User: The target is the C-CAP/cofactor C-like domain of Xenopus laevis TBCC domain-containing protein 1: PHTHRMVVMSQISKQTLAKSSKTLVDARVKIHRCSDCYIYLLSPLRSVTVEKCQNCTIILGPVQTVLHIQMCYNVKIIAVCQRLSLLSTTNCTFHILTPTRPLFYCGNQGAVLAPFHIRYSMLEDHMAQTGL

The starting nanobody is: EVQLVESGGGVVQPGGSLRLSCAASGFTIGDAHMSWVRQAPGKGPEWVSWIISKGDVTFYADSVKGRFTISRDNSKNTLYLQMNSLRPEDTALYYCARDRPGGSPNDFDYSSQGTLVTVSS

Folding the sequences together gives this model.
């Protein structure tokens, strides 16, 4: 009865994109084939897939279910999530806080896991909304 | 030409406070993602804090969480680091840097020379 929208960001380059609108609340997000971008999605999210991105910094509000990263090069991701899942990532940095063990599938090289403490005004409300 | 010039270092007793400043020229600091980095004697660089170009989102290393606050004043084109409850292990050369997008830790396109902070009794 409420939205489980799919939000797709594809083939964006050399931009800073920031969204925190209510339309992202509980959304399933795919970030696909983006390069040289800063992408900020500061809403409570249902799930996020980042695929085939390079040279990007991606900052997310809490991800209620899965944050999945695949086929990415030189990408930095900052988030709190229920599960972190990695496939075929190269030289990526994950500033992730998660209550579960990260899942490393095949093909990962040079991955760095270094949790950070993020602050933005709605963070605590968004953590409550997602149970994180 | 891009320049970053920091100031505010010095000697302080444990429990004391210092505020570091980093004045930018050659670019608009509000359009950039900025970091403070420190390097203790005999150790490699340690990323301390980060502030991003859009909004008031900040990040801190575990070692400084709750004690340090990063901020900027766009009208003065200046980045700040407020350091409270200083400890001897905070002794280091502190410098500011402009980030670029990407996954590598400490991947900066410009950095300052640094200002020494010494915490000792």
């Amino acid at each position: 009865p409420h939205t489980h929208r799919m939000v797709v960001m594809s083939q964006i380059s050399k931009q800073t994109l920031a969204k925190s609108s209510k339309t992202l609340v509980d959304a399933r997000v795919k970030i696909h084939r983006c390069s040289d971008c800063y992408i900020y999605l500061l809403s409570p999210l249902r799930s996020v897939t980042v695929e085939k991105c390079q040279n990007c910094t991606i900052i997310l509000g809490p991800v209620q279910t899965v944050l999945h990263i695949q086929m990415c090069y030189n990408v930095k991701i900052i988030a709190v999530c229920q599960r972190l899942s990695l496939l075929s990532t190269t030289n990526c940095t994950f500033h992730i806080l998660t209550p579960t063990r990260p899942l490393f599938y095949c093909g990962n090289q040079g991955a760095v896991l270094a949790p950070f403490h993020i602050r933005y005004s709605m963070l605590e409300d968004h953590m409550a909304q997602t149970g994180l | 030409e891009v320049q970053l010039v920091e100031s505010g270092g010095g000697v302080v007793q444990p429990g004391g406070s210092l505020r570091l400043s980093c004045a930018a020229s050659g670019f608009t600091i509000g359009d950039a993602h900025m970091s403070w980095v420190r390097q203790a004697p005999g150790k490699g660089p340690e990323w301390v804090s980060w502030i991003i170009s859009k909004g008031d989102v900040t990040f801190y290393a575990d070692s400084v969480k709750g004690r340090f606050t990063i901020s900027r004043d766009n009208s003065k084109n200046t980045l700040y680091l407020q350091m409270n409850s200083l400890r001897p292990e905070d002794t280091a050369l502190y410098y500011c840097a402009r980030d670029r997008p990407g996954g590598s830790p400490n991947d900066f396109d410009y950095s300052s020379q640094g200002t020494l902070v010494t915490v000792s009794s």

What site are we looking at?

Advisor: The surface of interest is mostly beta strand. It includes the target's aromatic Tyr38, Tyr40 and Phe116, aliphatic Ile59, Ile78 and Ile118, and polar Thr57, His117 and Arg119. Numbering is sequential along each chain, with no antibody scheme. All structures and binding effects here are computed, and none has been tested experimentally.

Each trial makes a substitution in the template, meaning the best design so far. At first that is the starting nanobody, which has no reliable placement on the target.

User: What does Gly102 to Asn do in the binder's CDR3?

Advisor: It is predicted to be deleterious. Asparagine adds an amide and restricts the backbone, but neither version docks convincingly, so contacts cannot explain the result.

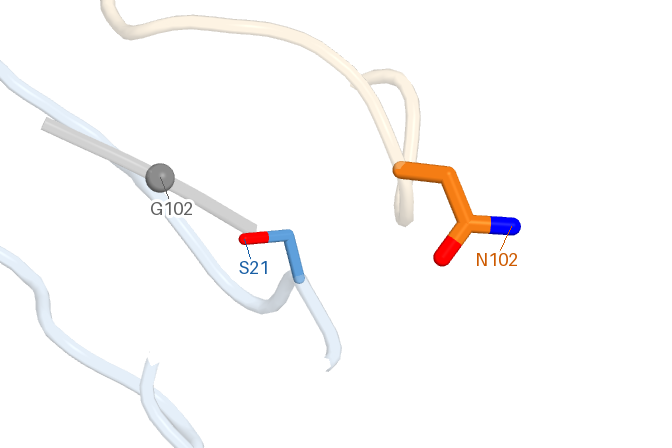
Gly102 to Asn near target Ser21, with the old binder overlaid on the new pose, the old side chain gray, the new one orange and target residues blue. In every panel, a dashed line is a polar contact in that particular model; some don't hold up in repeat predictions, and the text doesn't count them.

User: And Trp50 to Met, at the edge of CDR2?

Advisor: The modelled interface deteriorates, so Trp50 stays. Trading a broad, rigid ring for a flexible chain may remove packing surface, although both poses are uncertain.

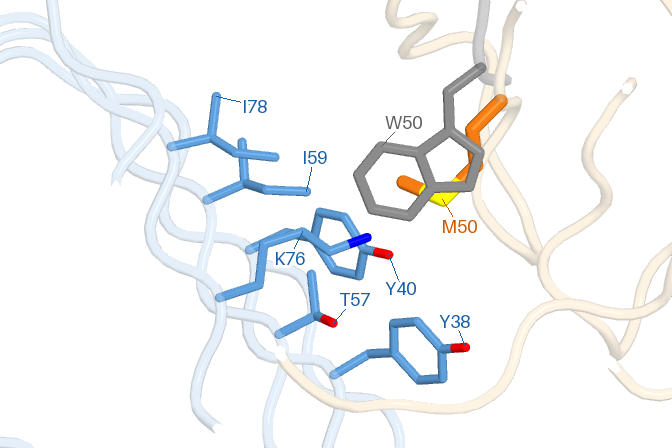
Trp50 to Met, with target Tyr38, Tyr40, Ile59 and Ile78.

User: Back in CDR3, what about Gly102 to Ser?

Advisor: This substitution is also predicted to be deleterious. With serine and asparagine both faring worse, the loop may need glycine's flexibility or small size, though no dependable pose confirms that.

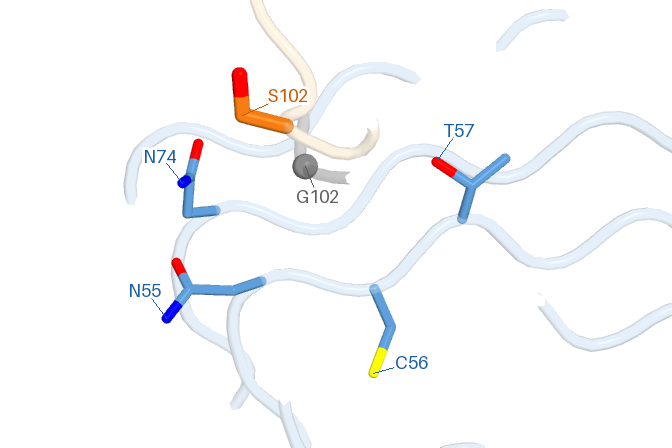
Gly102 to Ser, with target Asn55, Cys56, Thr57 and Asn74.

User: How does Arg100 to Lys fare in the same loop?

Advisor: The prediction is deleterious. Lysine keeps the positive charge but lacks arginine's flat guanidinium group. With the docking unresolved, why that matters is unclear.

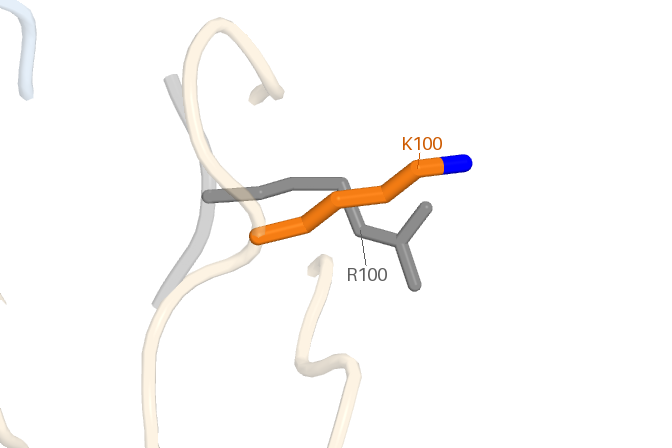
Arg100 to Lys, with the old binder overlaid on the new pose and no target residue close enough to draw.

User: What happens with Phe59 to Gln, on the strand after CDR2?

Advisor: The modelled interface deteriorates. A polar amide replaces a hydrophobic ring, so the position may prefer a nonpolar side chain, but there are no trustworthy contacts to compare.

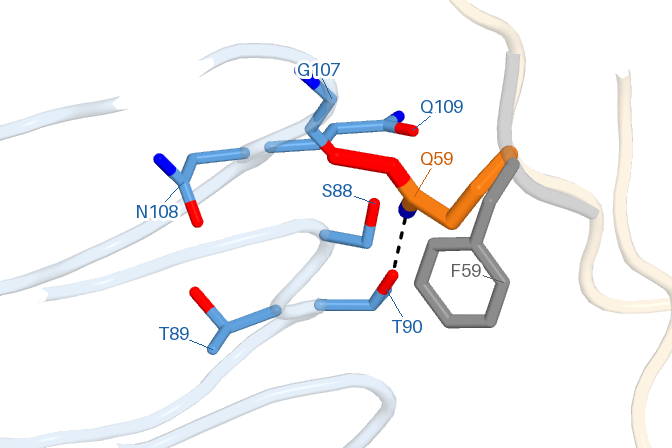
Phe59 to Gln near target Ser88, Thr89, Thr90 and Asn108, with the old binder overlaid on the new pose.

User: And Ile52 to Leu, within CDR2?

Advisor: It is predicted to be neutral, and the template keeps Ile52. These hydrophobic isomers differ in where they branch, and neither gives the binder a settled position.

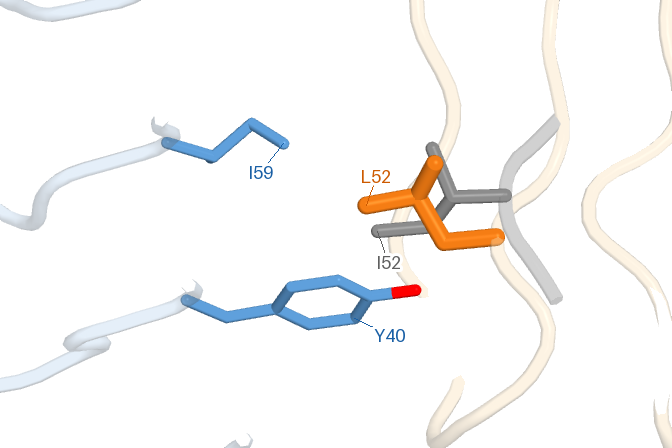
Ile52 to Leu, with target Tyr40 and Ile59.

User: What about Val57 to Arg, at the end of CDR2?

Advisor: A deleterious effect is predicted. A compact nonpolar residue becomes long and charged, which could be harder to accommodate, though the models are too uncertain to say.

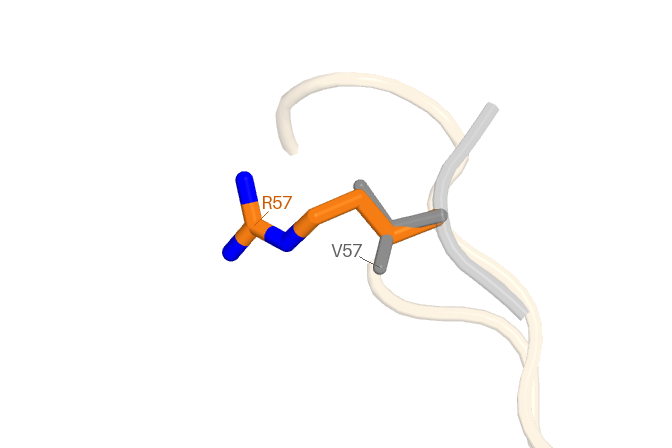
Val57 to Arg, with the old binder overlaid on the new pose and no target residue within drawing range.

User: What does Lys54 to Gln do in the CDR2 turn?

Advisor: The modelled interface deteriorates. The side chain stays polar and loses its charge, but no target partner can be assigned reliably before or after.

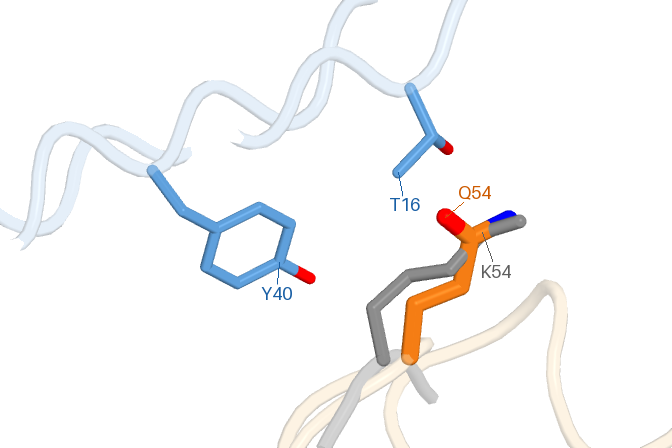
Lys54 to Gln, with target Thr16 and Tyr40.

User: How about Pro101 to Leu in CDR3?

Advisor: This is predicted to be deleterious. Proline's ring may hold a loop shape that leucine cannot, an inference from chemistry alone because the docking remains doubtful.

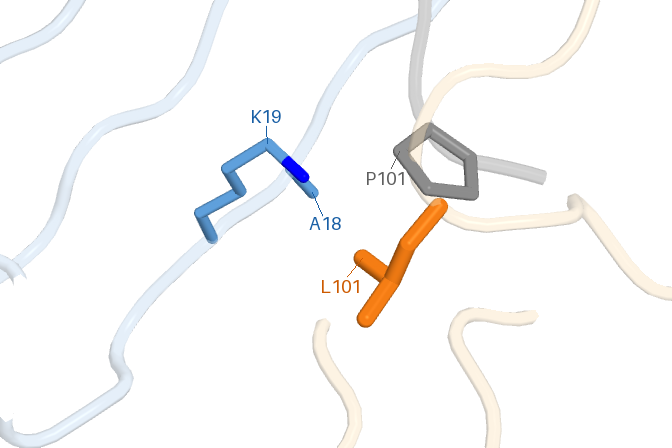
Pro101 to Leu near target Ala18 and Lys19, with the old binder overlaid on the new pose.

User: And Gly103 to Gln, further along that loop?

Advisor: Again the modelled interface deteriorates, leaving the starting sequence as the template. Glutamine might crowd or stiffen the turn, but neither pose is firm enough to tell.

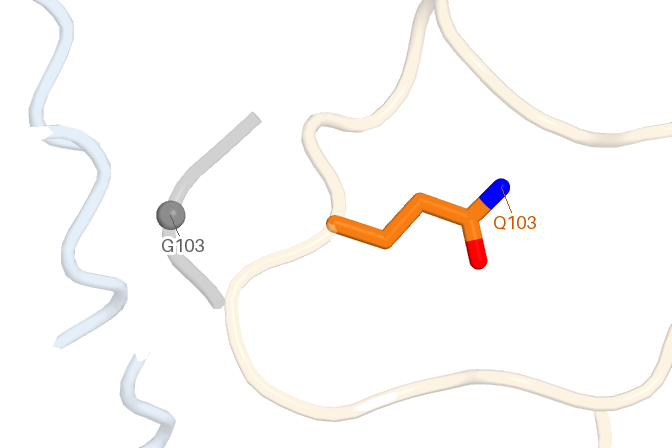
Gly103 to Gln, with the old binder overlaid on the new pose and no target residue near enough to show.

User: What happens with Phe59 to Leu?

Advisor: The modelled interface improves greatly, and this design becomes the template. Where the phenylalanine version has no credible placement, the binder's Leu59 now nestles against target Ile78 and Ile118.

A branched aliphatic side chain plausibly fits these isoleucines better than a wide aromatic ring does. Since glutamine fares worse than phenylalanine, simply removing the ring is not enough: both shape and hydrophobicity seem to matter.

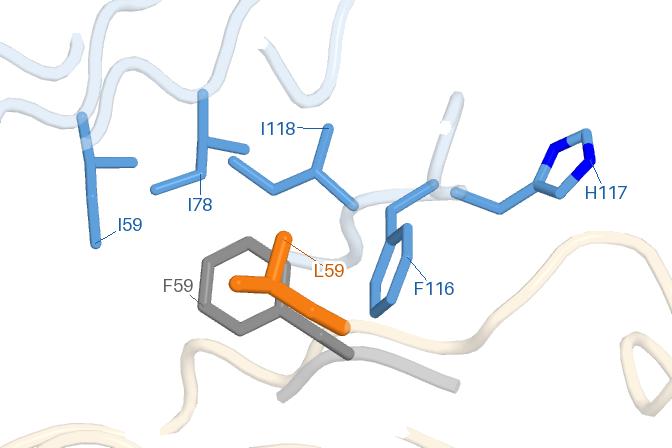
Phe59 to Leu, with target Ile59, Ile78, Phe116, His117 and Ile118.

User: On that template, what does Ser53 to Pro do in CDR2?

Advisor: It is predicted to be beneficial, and Pro53 joins Leu59 in the template. The serine has no consistent target contact, and the proline only grazes target Tyr40. Meanwhile, the backbone of binder Ser104 gains a hydrogen bond to target Asn74, and binder Gly102 loses its backbone pairing with target Cys56.

With so little direct contact, the benefit may come from stiffening CDR2 and adjusting how the binder sits.

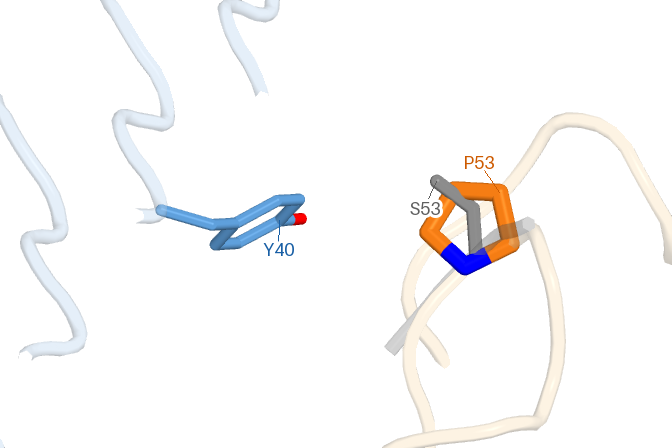
Ser53 to Pro, with target Tyr40.

User: What about its neighbour, Ile52 to Ala?

Advisor: The modelled interface improves, so Ala52 is carried forward too. Isoleucine rests against target Tyr40, whereas alanine hardly reaches it. Binder Val57 now meets that tyrosine, while binder Trp47 loses contact with target Phe116.

A smaller residue may let CDR2 settle differently around the tyrosine. That would fit the neutral result for leucine, which keeps isoleucine's bulk, although that trial uses an earlier template.

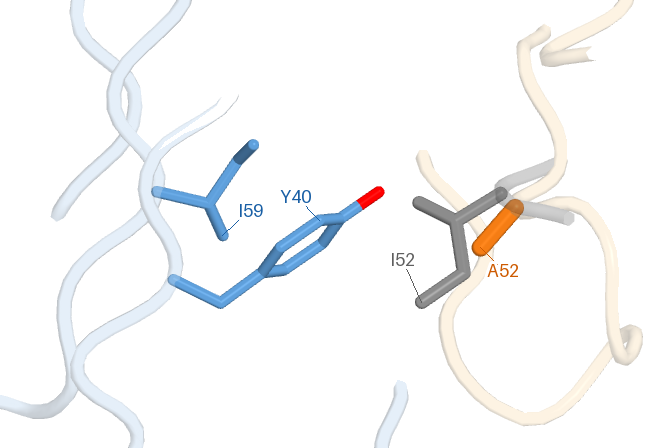
Ile52 to Ala, with target Tyr40 and Ile59.

User: How does Thr58 to Trp fare, beside the binder's Leu59?

Advisor: The predicted effect is neutral, so Thr58 stays. Both residues pair with target Arg119 through a backbone-to-backbone hydrogen bond, and tryptophan also lies against target Arg119 and Tyr120. Binder Trp47 and Ala52 gain packing with target Phe116 and Tyr40, respectively.

In exchange, binder Trp50, Val57 and Tyr60 lose their respective packing with target Tyr38, Tyr40 and Arg119. The large ring appears to redistribute contact without a net gain.

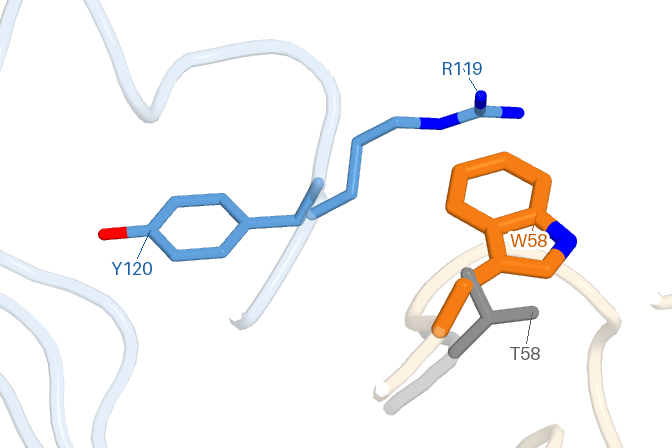
Thr58 to Trp, with target Arg119 and Tyr120.

User: And Gly103 to Ser in CDR3?

Advisor: The modelled interface is about as good as before, and the template keeps glycine. The glycine backbone hydrogen-bonds to target Asn74 and Thr93, while the serine backbone bonds to target Lys76 instead. Binder Trp47 also gains contact with target Phe116, and binder Ala52 sits more snugly against target Tyr40. The loop seems able to switch polar partners, with no clear advantage.

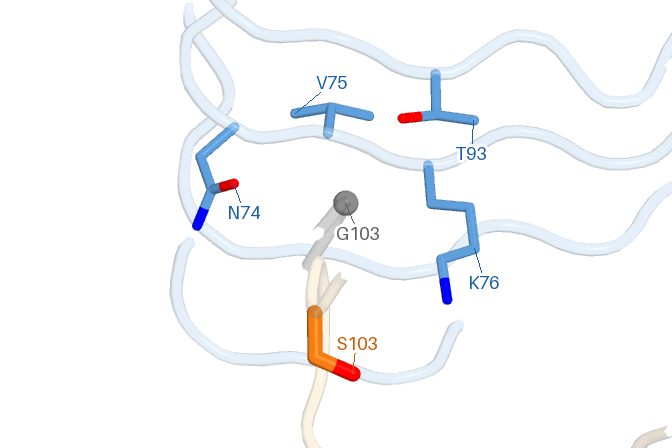
Gly103 to Ser, with target Asn74, Val75, Lys76 and Thr93.

User: What does His33 to Val do in CDR1?

Advisor: It is predicted to be strongly deleterious, so His33 stays. Histidine leans on target Tyr38 and hydrogen-bonds to target Tyr40. Valine keeps the packing, but its side chain cannot form that bond. The backbone of binder Arg100 also loses its hydrogen bond to target Tyr38.

New packing of binder Trp47 with target Phe116, and of binder Ala52 with target Tyr40, does not compensate. Histidine probably helps organize a polar network around the tyrosines that hydrophobic contact cannot replace.

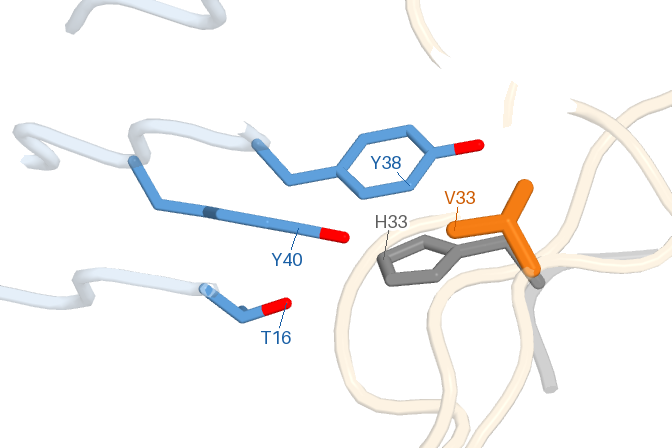
His33 to Val, with target Thr16, Tyr38 and Tyr40.

User: Which design comes out best overall?

Advisor: The template carrying Ile52 to Ala, Ser53 to Pro and Phe59 to Leu: EVQLVESGGGVVQPGGSLRLSCAASGFTIGDAHMSWVRQAPGKGPEWVSWIAPKGDVTLYADSVKGRFTISRDNSKNTLYLQMNSLRPEDTALYYCARDRPGGSPNDFDYSSQGTLVTVSS

It is predicted to be far better than the start, with moderate confidence in its modelled interface.

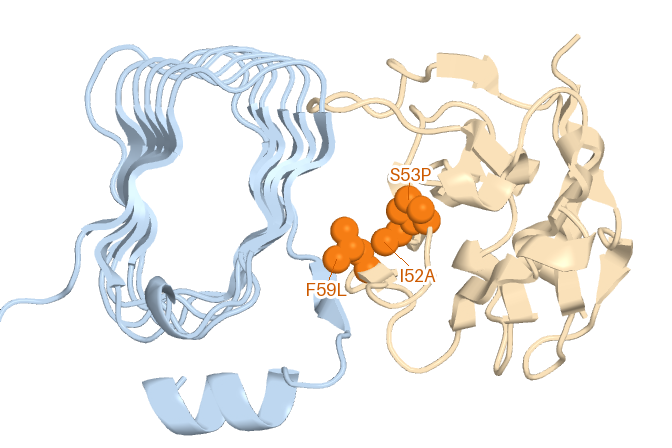
The final complex, with the target pale blue, the binder pale orange and the substituted side chains of Ala52, Pro53 and Leu59 as orange spheres.

User: What does this target want from a binder?

Advisor: The predictions favor a medium-sized aliphatic residue at binder position 59, with leucine fitting against target Ile78 and Ile118. Around target Tyr38 and Tyr40, they favor the binder's hydrogen-bonding His33 and broad aromatic Trp50, which also reaches target Ile59. In CDR2, a small Ala52 and rigid Pro53 accompany a nonpolar Val57 that spans target Tyr40 and Ile118.

Backbone bonds carry much of the rest. Binder Thr58 and Tyr60 pair with the backbones of target Arg119 and His117, and binder Asp62 and Lys65 also contact that histidine. In CDR3, Asp99 and Arg100 hydrogen-bond to target Tyr38, and Pro101 sits against target Asp36, Cys37, Tyr38 and Cys56. Binder Gly102 bonds to target Thr57, and binder Gly103 to target Asn74 and Thr93.

The clearest thing to avoid is losing the hydrogen-bonding side chain at binder position 33, while extra bulk at 58 brings no predicted gain. More tentatively, because those poses are uncertain, the predictions favor keeping the binder's Trp50, Lys54, Arg100, Pro101 and Gly102, and avoiding arginine at 57 and glutamine at 59 or 103.